The target was CDAN1-interacting nuclease 1 from a Euryarchaeota archaeon.

Target sequence: MLCDYFEGEGVRFRRQEELLAEQQKEHGRPISTPDLLMIDLVEINGVPISWIDAKHFYGANLSFPRKKTKKQVGRYVDEWGTGAVVYRHGFCAGLKVGGALLLDSSPLDLSKLIQD

Starting minibinder: SGNLEILEPDPNVTEEEVISLVKQALDKIDKSDLKKENIDKPIAEEVKLSDDIAFKAALIEVGGKAKIQIFLMKKDENGEYEILGVAFVEVKLN

In silico complex, binder last:
Amino acid sequence: MLCDYFEGEGVRFRRQEELLAEQQKEHGRPISTPDLLMIDLVEINGVPISWIDAKHFYGANLSFPRKKTKKQVGRYVDEWGTGAVVYRHGFCAGLKVGGALLLDSSPLDLSKLIQD
Amino acid sequence: SGNLEILEPDPNVTEEEVISLVKQALDKIDKSDLKKENIDKPIAEEVKLSDDIAFKAALIEVGGKAKIQIFLMKKDENGEYEILGVAFVEVKLN
């Protein structure tokens, strides 16, 4: 599970449930609720990452799921900048989502962590 | 059916409804397209099941097994498709 992984690495983050509750209270509805929002400055595979969102479907080259993901990612990038989308089952070669590092379930390289 | 895995359950849609729609979608997929060279390619781009329900599908490989990933889509009142359900169906390649 992503949360357990980052907690085990000593990374501070806010969970989706917390963001949802806060936005419900502040805005009356959820607006942008990634699975994780980083508190610490974190690099994954050399890329600075502010948020992570996990997809339980395979990242296939299909226009519908690609469009939905791109729109969702666009909101997160506008709010917090570059993040990561984790495709638990993997994704096809050549898949791109602007503003997101695409990851599968492989071990992450968390080099150059900046905490505090 | 026995090789079917529902990936994103929706609290507003029963598992039985998703399974029924996946079976309907499978009936509309050309099984001659289930070839190794079609892995990671669409095999259904937008195929209607009813007035407001359609699906898209791709042939994929996960964990060394060939599967069809089916995205069930439902039109909202504005005519925009939203995800109704997502499933894997394990298949054998031709």

Every structure and every gain, loss or tie described here was computed rather than measured.

## Round 1

Mutating binder phenylalanine 71 to methionine and phenylalanine 88 to methionine was expected to hurt badly. On neighbouring strands, Phe71 had rested against target Phe57, Leu62 and Pro65, and Phe88 against target Tyr58 and His89. No reliable complex emerged, perhaps because flexible chains fitted less well than rings. The starting design remained the current lead.

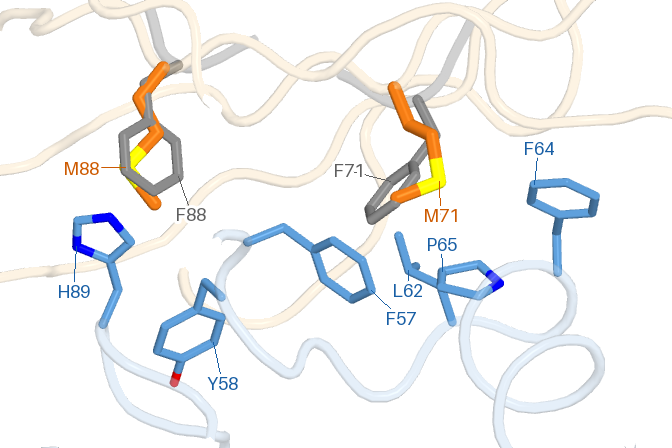
Phenylalanines 71 and 88 to methionine near target Phe57, Tyr58, Leu62 and His89, with old side chains gray, new ones orange and target residues blue. Only one of the repeated predictions is pictured each time, with dashes for its possible hydrogen bonds; a bond that most other predictions lack is treated as absent in the text.

## Round 2

Binder alanine 58 to isoleucine with phenylalanine 71 to tyrosine came out level, and neither was kept. The larger Ile58 added target Ala60 to its contact with target Leu62. Meanwhile, Tyr71 lost target Phe57, and binder Lys56 lost its hydrogen bond to target Ser63. Gains and losses may have cancelled.

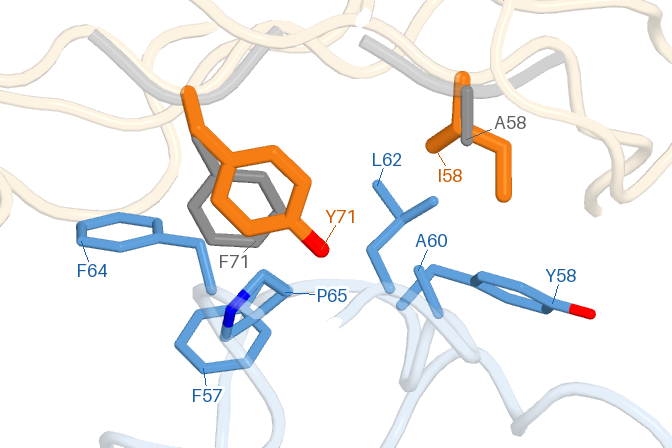
Alanine 58 to isoleucine and phenylalanine 71 to tyrosine near target Phe57, Ala60 and Leu62.

## Round 3

With binder phenylalanine 71 to leucine and phenylalanine 88 to tyrosine, the design fell far behind in the prediction. Its placement became uncertain. Leucine stayed hydrophobic but lacked the flat face that had met target Phe57, although either mutation could have been responsible.

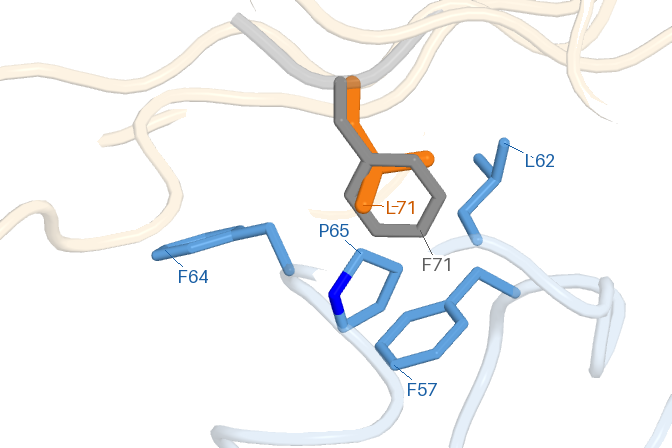
Phenylalanine 71 to leucine beside target Phe57, Leu62, Phe64 and Pro65.

## Round 4

Binder isoleucine 60 to valine plus glutamate 82 to arginine was expected to hurt. Val60 still touched target Tyr58, but the salt bridge from Glu82 to target Lys68 disappeared, and Arg82 only grazed the target. Placing a positive charge near lysine was a plausible cause.

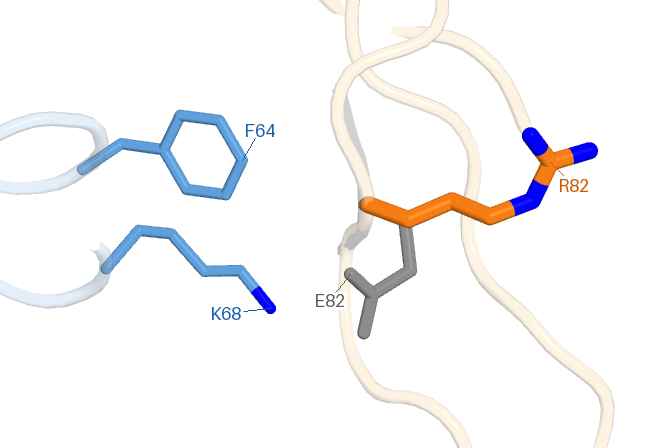
Glutamate 82 to arginine near target Phe64 and Lys68.

## Round 5

Changing binder methionine 73 to glutamine and isoleucine 83 to phenylalanine left the design behind in the prediction. Both strand positions touched target Phe64 before and after, so the contacts offered no explanation. A polar amide may have suited that ring less than methionine did.

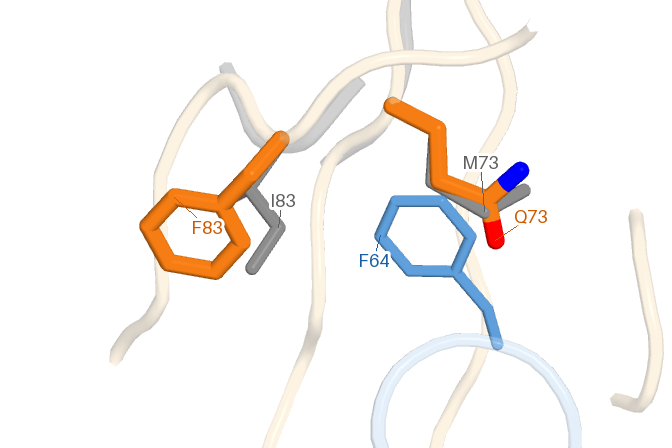
Methionine 73 to glutamine and isoleucine 83 to phenylalanine around target Phe64.

## Round 6

Binder aspartate 40 to leucine and phenylalanine 88 to tyrosine were together expected to hurt severely. No dependable binding arrangement was found. From its loop, Asp40 had touched target Cys92 and hydrogen-bonded to target Tyr58, a bond leucine's side chain could not make. Tyr88, shared with round 3, was also suspect.

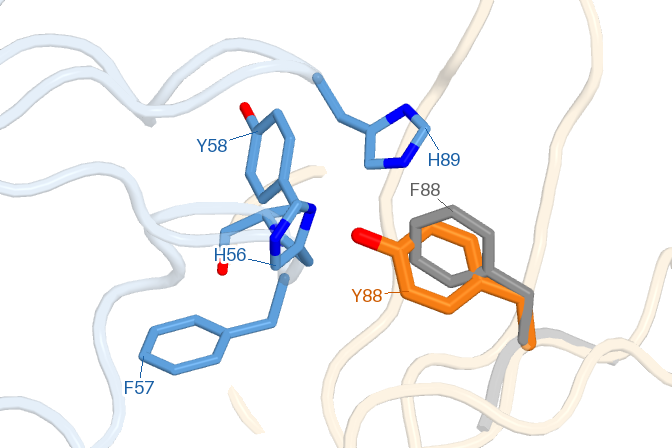
Phenylalanine 88 to tyrosine, overlaid on the earlier pose near target Tyr58 and His89.

## Round 7

Pairing binder aspartate 40 to tyrosine with phenylalanine 88 to histidine came out far behind, without a convincing predicted complex. Both original residues had contacted target Tyr58. The replacements could form hydrogen bonds, but tyrosine was probably too long to reproduce the geometry of Asp40.

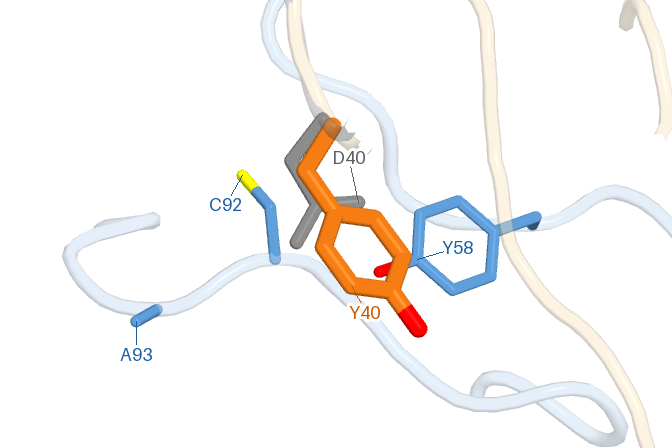
Aspartate 40 to tyrosine, overlaid on the earlier pose near target Tyr58 and Cys92.

## Round 8

The prediction put binder glutamate 8 to alanine with phenylalanine 71 to tyrosine far behind. The model could not settle on a placement. Since Tyr71 had been tolerated in round 2, suspicion fell on shortening Glu8, a loop residue lying against target Phe57. Together, the mutations may have left that ring poorly supported.

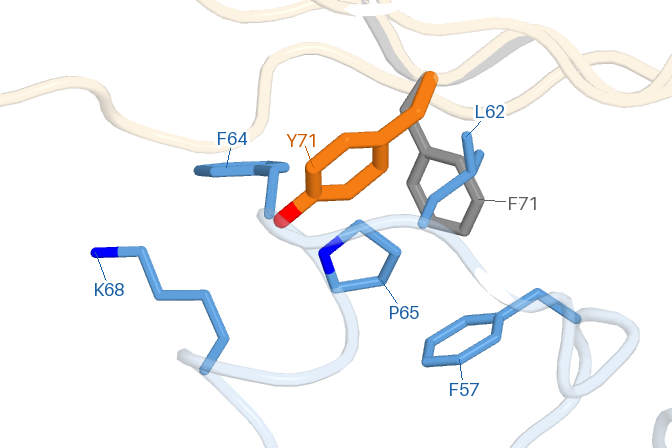
Phenylalanine 71 to tyrosine, overlaid on the earlier pose near target Phe57, Leu62 and Pro65.

## Round 9

Binder phenylalanine 71 to tryptophan with phenylalanine 88 to aspartate came out ahead in the prediction and became the current lead. Trp71 kept target Phe57 and Pro65 and exchanged target Leu62 for Phe64, its broad ring plausibly suiting this aromatic patch. Asp88 made no lasting contact, and binder Gln69 stopped packing against target Tyr58. A ring at binder position 88 was therefore dispensable here, though neither mutation could be credited alone.

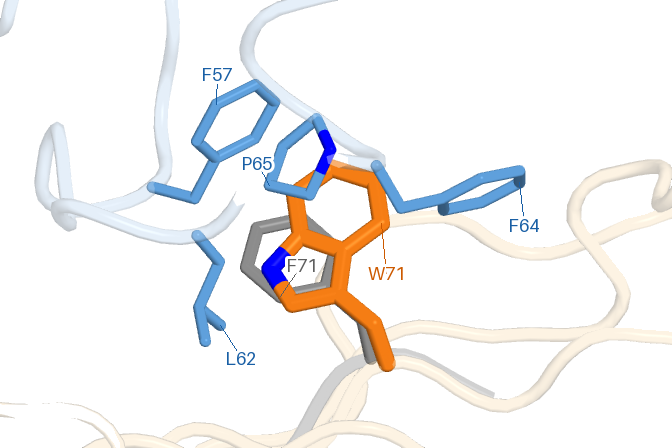
Phenylalanine 71 to tryptophan among target Phe57, Leu62, Phe64 and Pro65.

## Round 10

Mutating binder glutamate 8 to aspartate and proline 42 to serine was expected to hurt greatly. The new loop residues barely reached their respective partners, target Phe57 and Leu62, and binder Asp40 no longer packed against target Tyr58. Asp8 kept the charge, suggesting that reach mattered, while losing proline may have loosened its loop.

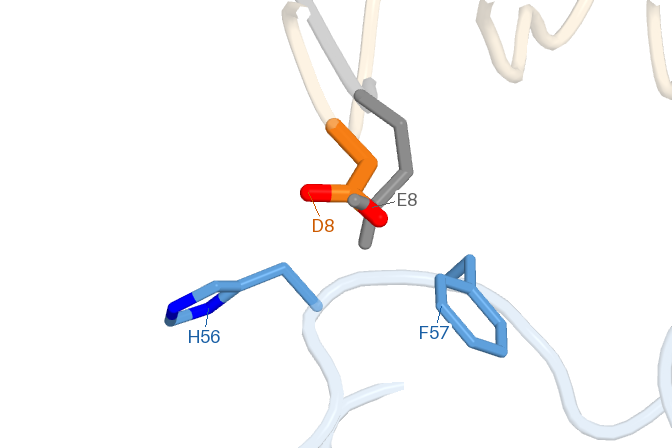
Glutamate 8 to aspartate near target His56 and Phe57.

## Round 11

Binder leucine 7 to glutamine plus glutamine 69 to alanine finished far behind in the prediction. No trustworthy pose remained. The first mutation put a polar group where leucine had met target Phe57, and the second removed the amide that had hydrogen-bonded to the backbone of target Tyr58.

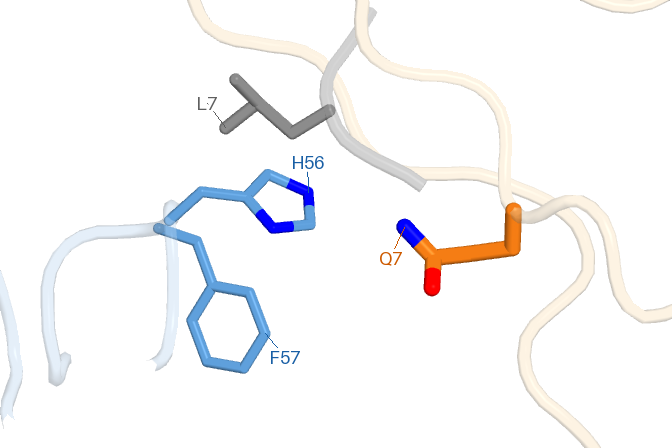
Leucine 7 to glutamine, overlaid on the earlier pose near target His56 and Phe57.

## Round 12

Together, binder leucine 7 to methionine and isoleucine 60 to aspartate were expected to hurt badly. The docking again became uncertain. Methionine preserved hydrophobic character near target Phe57, so the likelier problem was putting a charge where Ile60 had lain against target Tyr58.

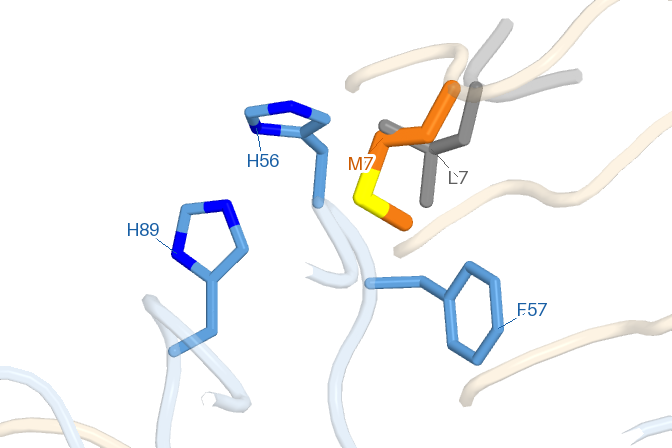
Leucine 7 to methionine near target His56, Phe57 and His89.

## Round 13

Binder aspartate 40 to tryptophan with glutamine 69 to alanine came out far behind, with no credible predicted pose. Both original side chains had hydrogen-bonded to target Tyr58. Losing those bonds probably weakened the anchoring, and tryptophan may have added crowding.

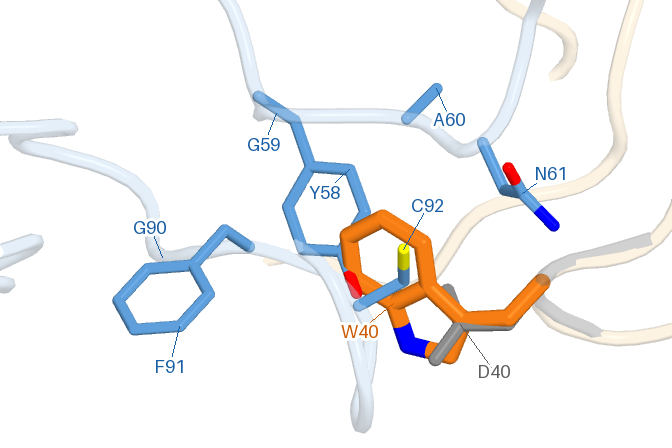
Aspartate 40 to tryptophan, overlaid on the earlier pose near target Tyr58 and Cys92.

## Round 14

Changing binder lysine 56 to glutamate and isoleucine 83 to tyrosine was expected to help, and both mutations entered the current lead. Lys56 had hydrogen-bonded to target Ser63 and touched Phe64. Glu56 bonded to the backbone of both and also reached target Leu62. A carboxylate can accept bonds from exposed backbone NH groups at the start of a helix, which may explain the gain. Tyr83 met target Phe64 and Lys68, as Ile83 had by then, while binder Tyr81 lost its backbone hydrogen bond to target Lys68.

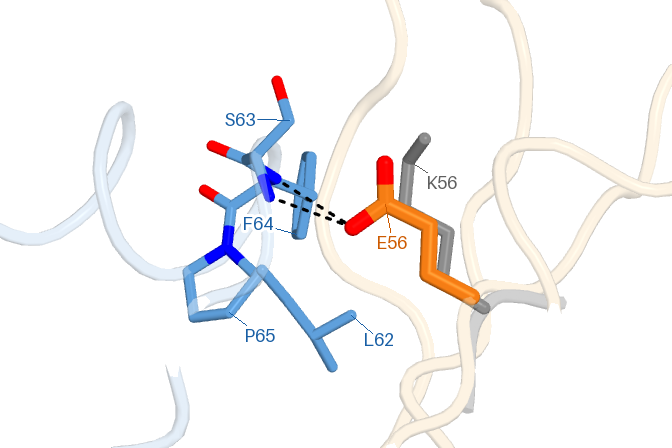
Lysine 56 to glutamate beside target Leu62, Ser63 and Phe64.

## Round 15

Binder alanine 66 to proline with tryptophan 71 to phenylalanine made no clear predicted difference and was not kept. Position 66 had no steady target contact either way. Phe71 retained the tryptophan's partners and added target Leu62, while binder Tyr81 and Glu82 recovered their bonds to target Lys68. Tryptophan thus appeared replaceable in this setting.

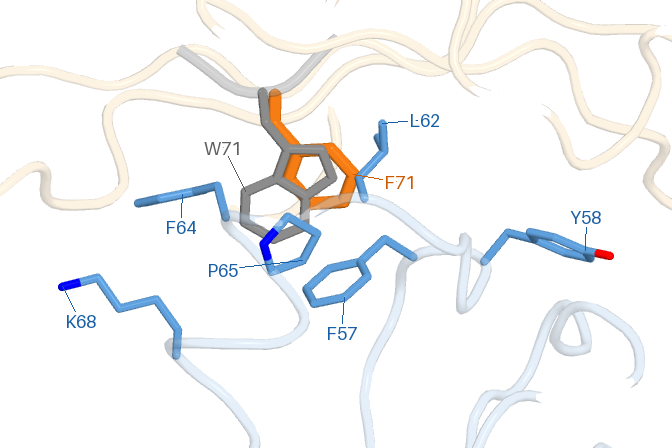
Tryptophan 71 to phenylalanine among target Phe57, Leu62, Phe64 and Pro65.

## Round 16

The combination of binder tryptophan 71 to threonine and methionine 73 to phenylalanine was expected to hurt substantially. The small Thr71 held only target Pro65, losing Phe57 and Phe64, whereas position 73 still touched target Phe64. A new contact between binder Val86 and target Phe57 apparently could not replace the central ring.

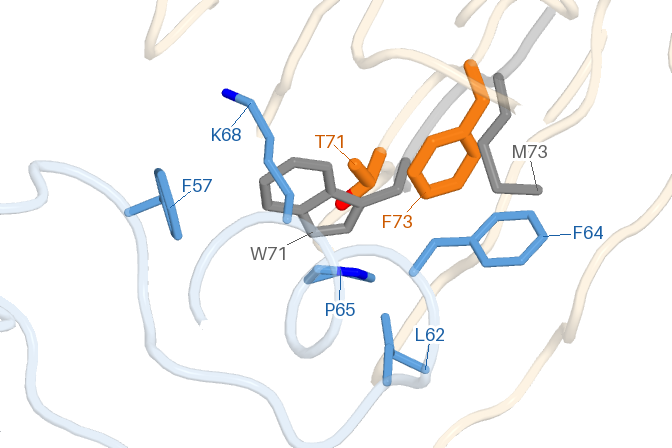
Tryptophan 71 to threonine and methionine 73 to phenylalanine near target Phe57, Phe64 and Pro65.

## Round 17

Binder glutamine 69 to glutamate with tyrosine 83 to phenylalanine came out about even, leaving the current lead unchanged. Glu69 preserved the hydrogen bond to the backbone of target Tyr58, and Phe83 still met target Phe64 and Lys68. This suggested that an acceptor sufficed at 69 and that the hydroxyl at 83 contributed little.

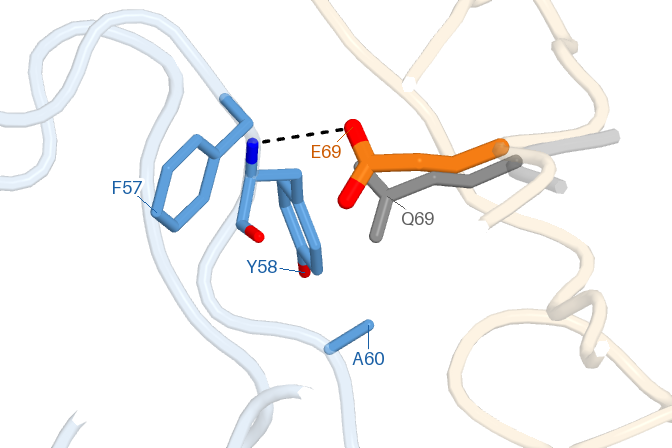
Glutamine 69 to glutamate near target Phe57, Tyr58 and Ala60.

## What the target favored

The best design combined the mutations of rounds 9 and 14, came out far ahead of the start, and had a confidently predicted interface.

Final sequence: SGNLEILEPDPNVTEEEVISLVKQALDKIDKSDLKKENIDKPIAEEVKLSDDIAFEAALIEVGGKAKIQIWLMKKDENGEYEYLGVADVEVKLN

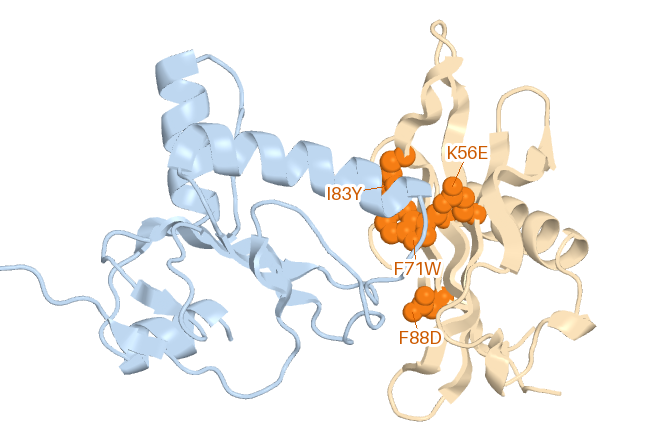
The final complex, with the target pale blue, the binder pale orange and mutated side chains as orange spheres.

Because mutations came in pairs, individual preferences remained inferences. The predictions favored an aromatic ring at binder position 71, either tryptophan or phenylalanine, against target Phe57, Phe64 and Pro65. Binder Met73, Tyr81 and a ring at 83 also covered target Phe64, with binder Glu56 bonding to the adjacent backbone.

Around target Tyr58, they favored binder Asp40, a hydrogen-bond acceptor at 69 and hydrophobic Ile60. Binder Leu7 and Glu8 supported target Phe57, and binder Pro42 and Ala58 met target Leu62. Binder position 88 needed no steady contact.

The predictions argued against nonaromatic residues at binder position 71, bulky replacements at 40, shorter side chains at 8 or 69, a charge at 60 and a positive residue facing target Lys68.